Mutating a minibinder against a bacterial glutaredoxin domain-containing protein

The target is a glutaredoxin domain-containing protein from bacteria.

Target sequence: MITVYGMPSCPDCAAVEEQIRGREDFRMVDIGAHVVHLKAFLHLRDTCPEFDEARRMGYAGIPCFVLEDGSVTLDPKDVGLE

Starting binder sequence: EEIYFYFNANSEYFKDEALLLIEGYRVLERFGIDDGDFSWYLTDDGLIVNFRKKDGTYRRFIFYLEQ

This is the structural model for those sequences.
């Protein structure tokens, strides 16, 4: 199960949601739905080097993908998406 | 109780709700307000965050766009 952090108002996140609809290998988490989800995402954003550019440039860093082995990527191609 | 903050961001910043939420939470975190439920919404002037602690007390944080 790959976990996707994002928000419905984000166009890139909406595009990912369309691609994973009906798939059991992905789960979407809305970081704006509850503070627990936001805190989980911010922990990743604060600690993972994959967010270095996002933090430097002032980008949110969504959608982001957390694989079952705990690795993190911001590139949908790394998880077989467009 | 209302607490006011000014963001150093232009009007385009409010079009990115994820960034606004992230920056708003960073301010709340500095005030130790990270346990409980919150809701948020955009206004013409900025972002409002309503926070309810487990004990039922309520706080409102208002973040203004700085020109």
């Amino acid at each position: 199960m790959i976990t996707v952090y994002g928000m419905p108002s984000c166009p890139d996140c909406a595009a990912v949601e369309e691609q994973i609809r009906g798939r059991e290998d992905f789960r979407m988490v809305d970081i704006g739905a509850h503070v627990v989800h936001l805190k989980a995402f911010l922990h990743l954003r604060d600690t993972c080097p994959e967010f270095d550019e996002a933090r430097r440039m002032g980008y949110a860093g969504i959608p982001c993908f957390v694989l079952e082995d705990g690795s993190v990527t911001l590139d949908p191609k790394d998880v077989g998406l467009e | 109780e209302e607490i006011y903050f000014y963001f150093n961001a232009n009007s385009e910043y409010f079009k990115d709700e994820a960034l606004l939420l992230i920056e708003g939470y960073r301010v709340l975190e500095r005030f130790g307000i990270d346990d409980g439920d919150f809701s948020w919404y955009l206004t013409d002037d900025g972002l409002i965050v309503n926070f309810r602690k487990k004990d039922g007390t309520y706080r409102r944080f208002i973040f203004y766009l700085e020109q």

All the structures and binding outcomes described here come from computation, and none has been measured.

The first step is R26L/D37T. On the binder's second helix, R26 lies against target L42 and forms a salt bridge with D46, close to the like charge of R45, while binder D37 hydrogen-bonds to target H34. Predicted affinity is lower. The variant cannot be placed reliably on the target; losing the salt bridge may cost more than relieving the repulsion gains, though D37T could contribute.

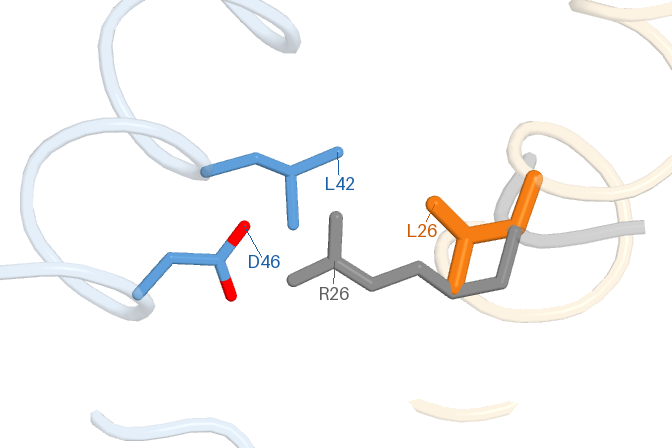
R26L beside target L42 and D46, with the old side chain gray, the new one orange and target residues blue. In every panel, a dashed line is a polar contact in that particular model; the text follows the consensus of the predictions, so the two can differ.

Next comes L19T/F38G. Binder L19, on the same helix, rests on the target loop of G58, Y59 and A60, and binder F38, on the second strand, meets target V35 and L38. Predicted affinity hardly moves, so the starting design stays. T19 touches only A60 and G38 has no stable contact, but binder W40 shifts from target M7 to V35 and L38, perhaps covering for the missing ring.

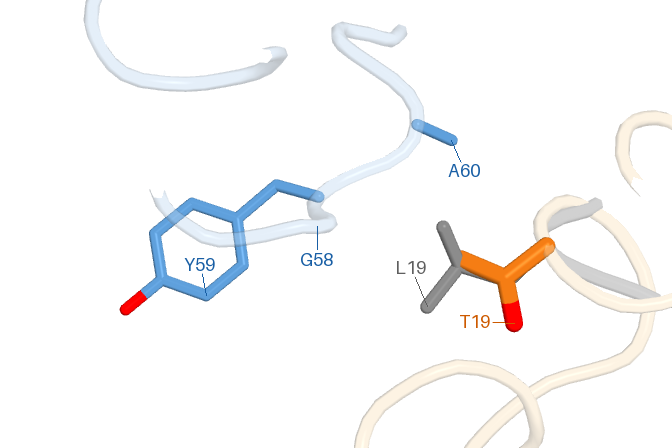
L19T with target G58, Y59 and A60.

L21V/Y25Q changes binder L21, which touches target M7 and L38, and binder Y25, which lies across V35, L38, K39 and L42 of a target helix. The pair lowers predicted affinity and leaves no dependable pose. A shorter side chain and a polar amide probably cover this largely nonpolar surface poorly.

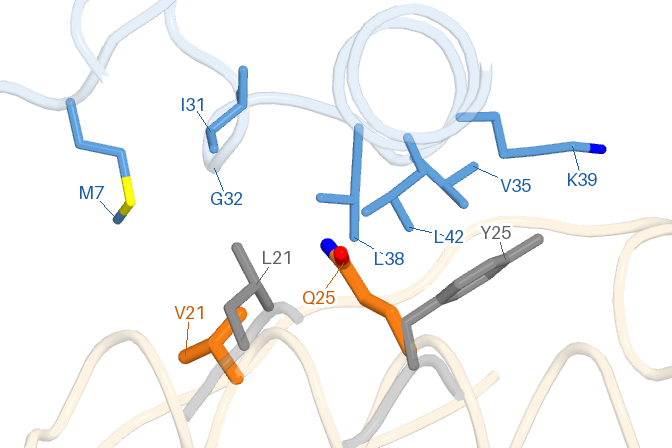
L21V/Y25Q laid onto the earlier design's pose, near target M7, V35, L38, K39 and L42.

With L19H/Y25L, the binder gives up the leucine on target G58, Y59 and A60 and the tyrosine on the target helix. The result is lower predicted affinity, with an uncertain binding mode. Leucine is hydrophobic, so position 25 may need a ring's breadth as well, although the histidine could equally be responsible.

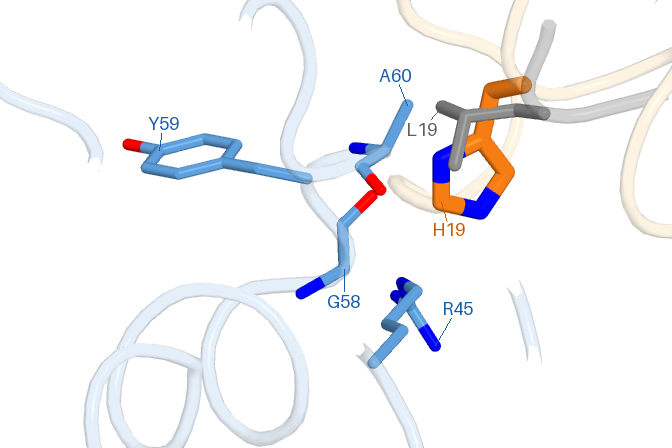
L19H among target R45, G58, Y59 and A60.

Y25I/F38V replaces two binder rings that both contact target V35 and L38. Predicted affinity comes out lower, and no clear pose emerges. Smaller, beta-branched side chains plausibly cannot fill the same space.

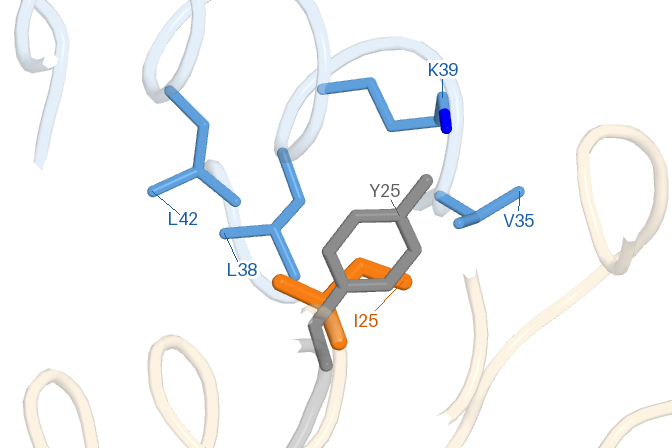
Y25I facing target V35, L38, K39 and L42.

Y25F/K54E removes the hydroxyl from the ring on the target helix and reverses a charge in a binder loop that has no stable target contact. Predicted affinity is higher, and this becomes the best design so far. F25 keeps the tyrosine's partners and E54 stays out of contact; binder E17 gains target M7, while binder D37 loses its hydrogen bond. A less polar ring may suit the patch, but the two mutations are not tested apart.

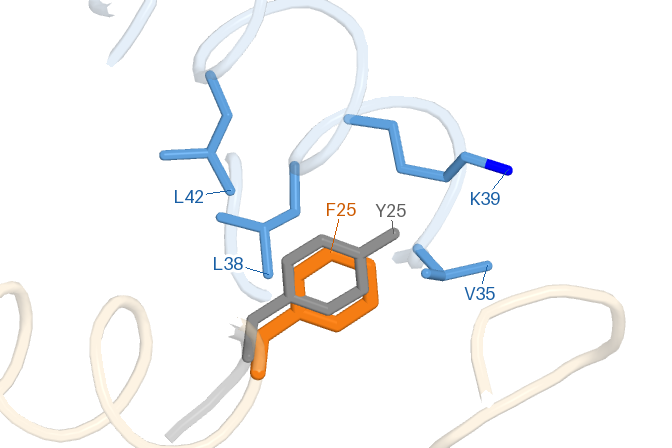
Y25F against target V35, L38, K39 and L42.

On that background, E17Y/L19D alters binder E17, which touches target M7 and hydrogen-bonds to S9, and the leucine on target G58, Y59 and A60. This gives lower predicted affinity and no trustworthy pose. Putting a carboxylate where leucine packed is a likely penalty, and the bulky tyrosine may add to it.

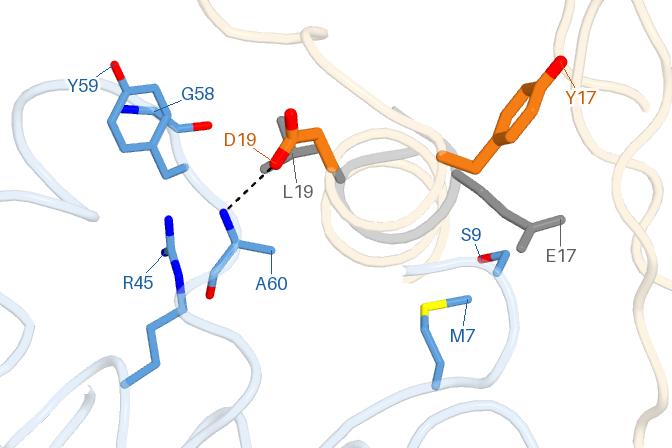
E17Y/L19D with target M7, S9, R45, G58, Y59 and A60.

In F38L/F51V, binder F38 starts out against target V35, and binder F51 has no persistent partner. Predicted affinity is about the same, and neither mutation is kept. The new leucine lies along target G32 to V35 and target L38, with a main-chain hydrogen bond to A33; V51 just grazes V35. A longer list of contacts need not mean tighter predicted binding.

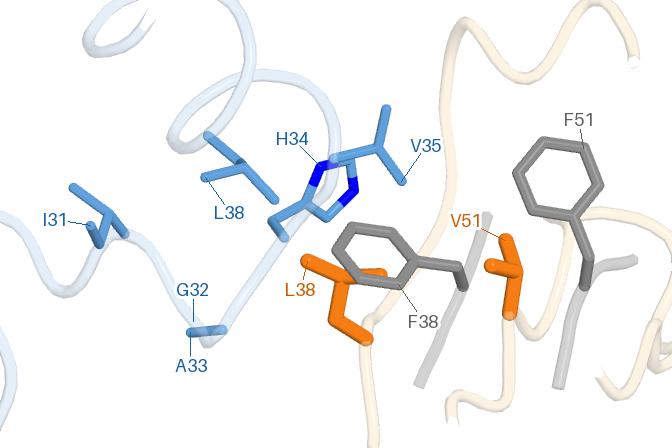
F38L/F51V beside target I31 to V35 and L38.

The next step, L21A/F38I, trims the binder leucine that meets target M7 and L38 and replaces the ring on target V35. Predicted affinity is much lower, and the binder has no settled placement. Since position 38 has tolerated even glycine, I suspect a gap left by L21, though isoleucine could also fit badly.

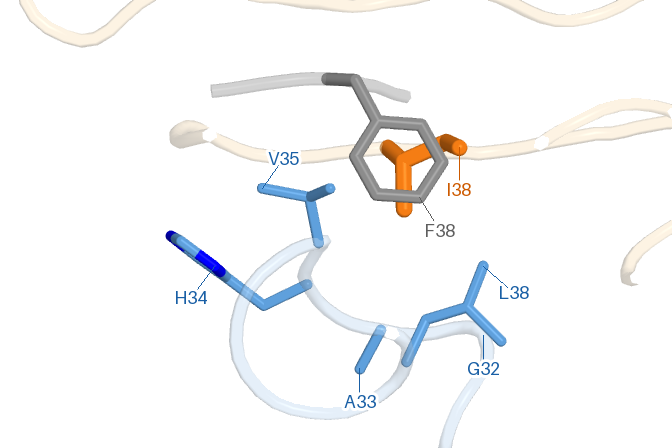
F38I near target G32 to V35 and L38.

E17P/D37E/F38L changes the binder glutamate on target M7 and S9, an aspartate now without a stable partner, and the ring on target V35. Together they give higher predicted affinity, and all three are carried forward. P17 sits on target S9, E37 brushes target A33 and H34, and binder L38 packs along target A33 to V35, pairing backbones with A33. Binder I22 also gains target F41 and R45. The binder may be seated better overall, but F38L was in an earlier neutral pair and cannot take the credit alone.

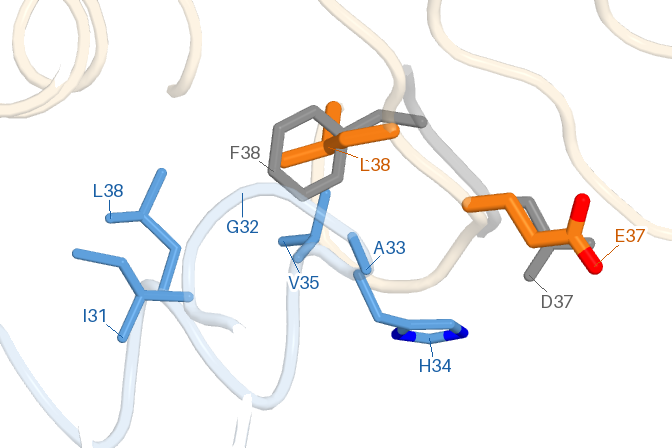
D37E/F38L by target I31 to V35 and L38, with the old binder laid onto the new pose.

G36I/L38A acts on the same region. The backbone of binder G36 hydrogen-bonds to target H34 and V35, next to where binder L38 holds target A33 to V35. Predicted affinity is far lower. I36 only skims V35, and A38 only skims A33 and V35. Glycine probably permits a close backbone approach that isoleucine obstructs, and alanine offers less packing.

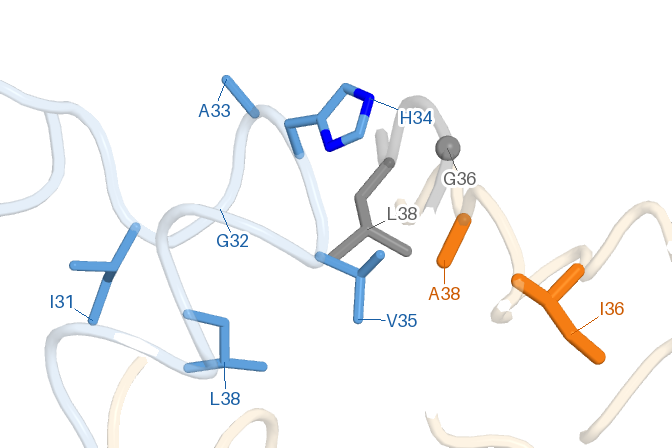
G36I/L38A with target I31 to V35 and L38.

I3Q/E23K involves two binder residues with no lasting target contact. It leaves predicted affinity essentially unchanged and is not retained. Both new side chains also stay off the target, which may explain the tolerance.

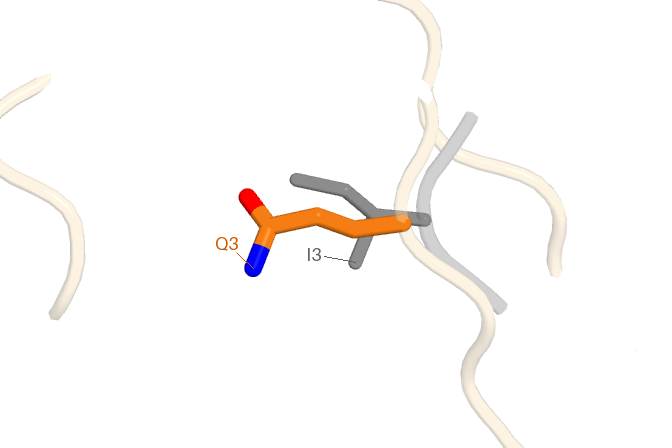
I3Q, with no target residue near enough to draw.

F25L/D35Y replaces the binder ring spanning target V35, L38, K39 and L42, and a loop aspartate that lightly touches target H34 to V36. Against the best design so far, predicted affinity is lower. L25 retains only target L38, while Y35 rests on target H34 and V36. The added loop packing apparently fails to make up for the lost ring.

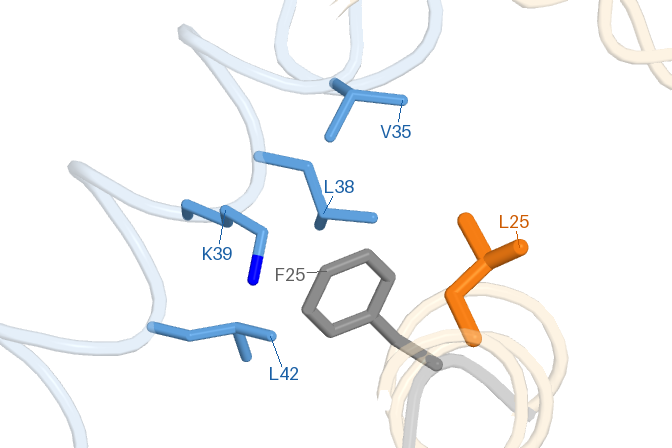
F25L opposite target V35, L38, K39 and L42.

L21Y/I22D/E37Q follows. Binder L21 touches target M7, I22 nestles among target F41, L42, R45 and A60, and E37 grazes target A33 and H34. The variant has much lower predicted affinity and no convincing pose. Burying a charge at 22 and crowding position 21 are both plausible causes.

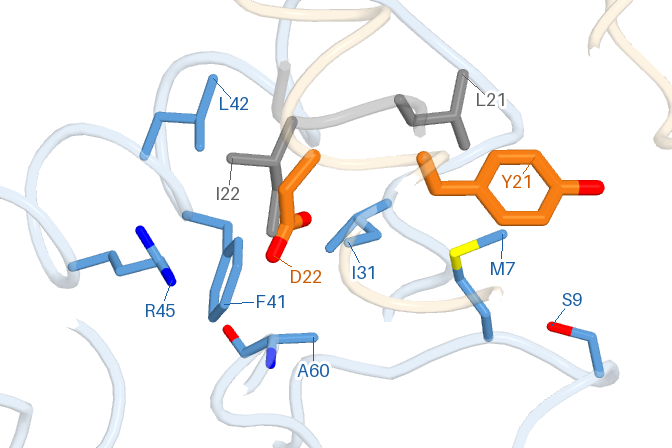
L21Y/I22D laid onto the earlier design's pose, near target M7, F41, L42, R45 and A60.

In Y13Q/G24A, neither original binder residue has a stable target contact. Predicted affinity is higher, making this the best design so far. The new residues do not engage the target either, but binder D35 now packs against target V36 and forms a salt bridge with K39, and binder L21 regains target L38, while P17 and I22 shed some contacts. Alanine may steady the binding helix better than glycine, though Q13 could also matter.

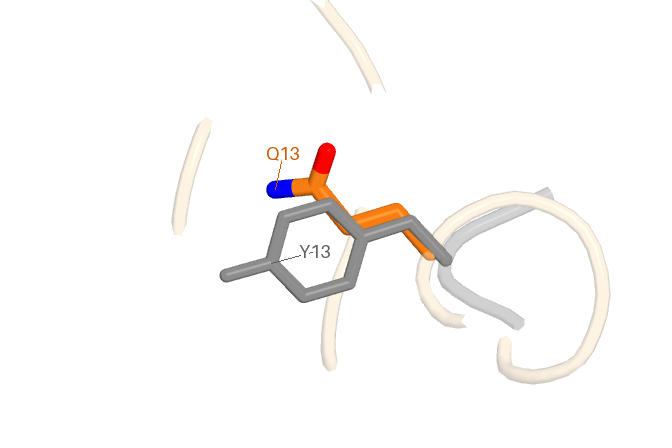
Y13Q, with no target residue within drawing range.

Y64F/Q67N changes two residues near the binder's C terminus, both without regular target contacts. There is no appreciable change in predicted affinity, and the pair is dropped. The interface stays as it was, as seems reasonable for conservative mutations outside it.

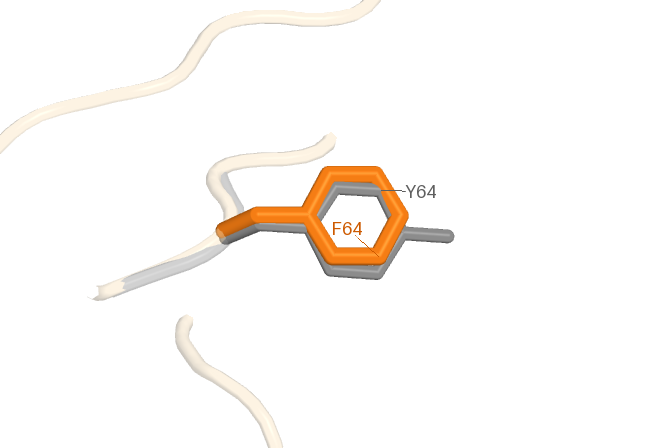
Y64F, with no target residue close enough to show.

Y6N/L20V alters the binder's first strand and second helix, again at positions that do not hold the target. Predicted affinity ends up far lower. The new residues make no stable contact, and binder D35 loses target V36 and K39. The contacts hardly explain so large an effect; the binder's own fold may be disturbed.

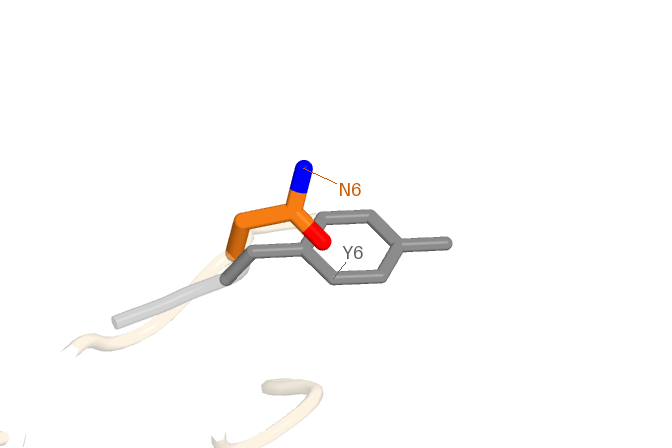
Y6N, too far from the target for any of its residues to appear.

V27K/R30E adds one charge and reverses another on the binder's second helix, where neither residue has a steady target partner. Predicted affinity is lower. K27 and E30 remain out of contact, and binder D35 again loses target V36 and K39, suggesting an indirect effect on its loop.

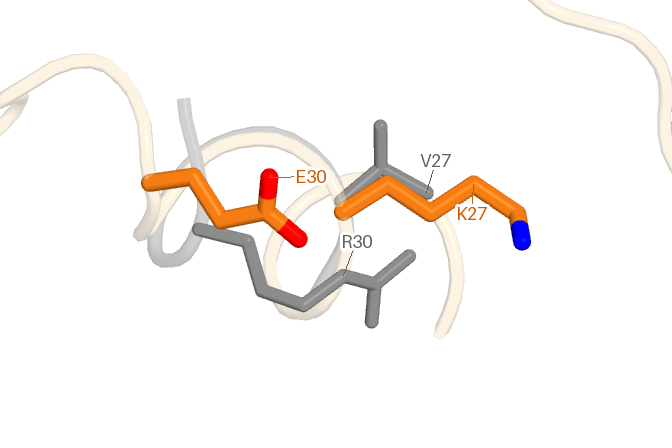
V27K/R30E, with no target residue near enough to include.

The best design overall carries Y13Q/E17P/G24A/Y25F/D37E/F38L/K54E. Its predicted affinity is much higher than that of the start, and its interface is modelled with confidence.

Final binder sequence: EEIYFYFNANSEQFKDPALLLIEAFRVLERFGIDDGELSWYLTDDGLIVNFRKEDGTYRRFIFYLEQ

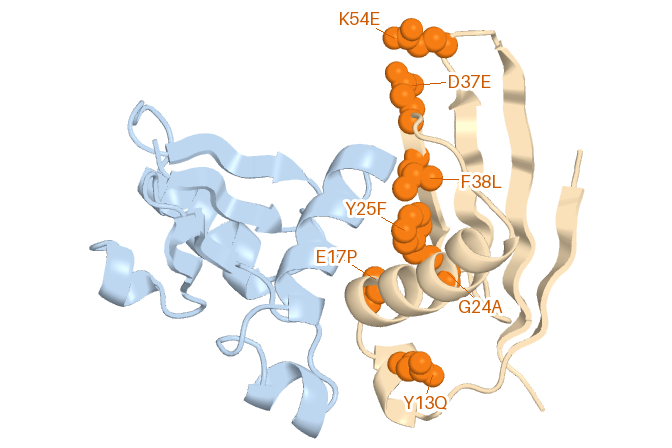
The final complex, with the target pale blue, the binder pale orange and side chains that differ from the start as orange spheres.

For this target, the predictions favor a binder helix with a nonpolar face: A18 on target I62, L19 on target G58 to A60, L21 on target M7 and L38, and I22 on target L42 and A60. Position 25 does best with an aromatic ring, here phenylalanine, across target V35, L38, K39 and L42. Salt bridges flank this patch, from binder R26 to target D46 and from binder D35 to target K39. Alongside, a glycine at binder 36 and a leucine at 38 bond through their backbones to target A33 to V35, while binder W40 covers target M7, S9 and G32, and binder F51 meets target V35.

Because the mutations come in groups, what to avoid is inferred. The predictions disfavor variants with aspartate at binder 19 or 22, a smaller or much larger residue at 21, no ring at 25, no arginine at 26, or a bulky residue at 36. They also favor care with positions such as 6, 20, 27 and 30, which may support the interface without touching the target.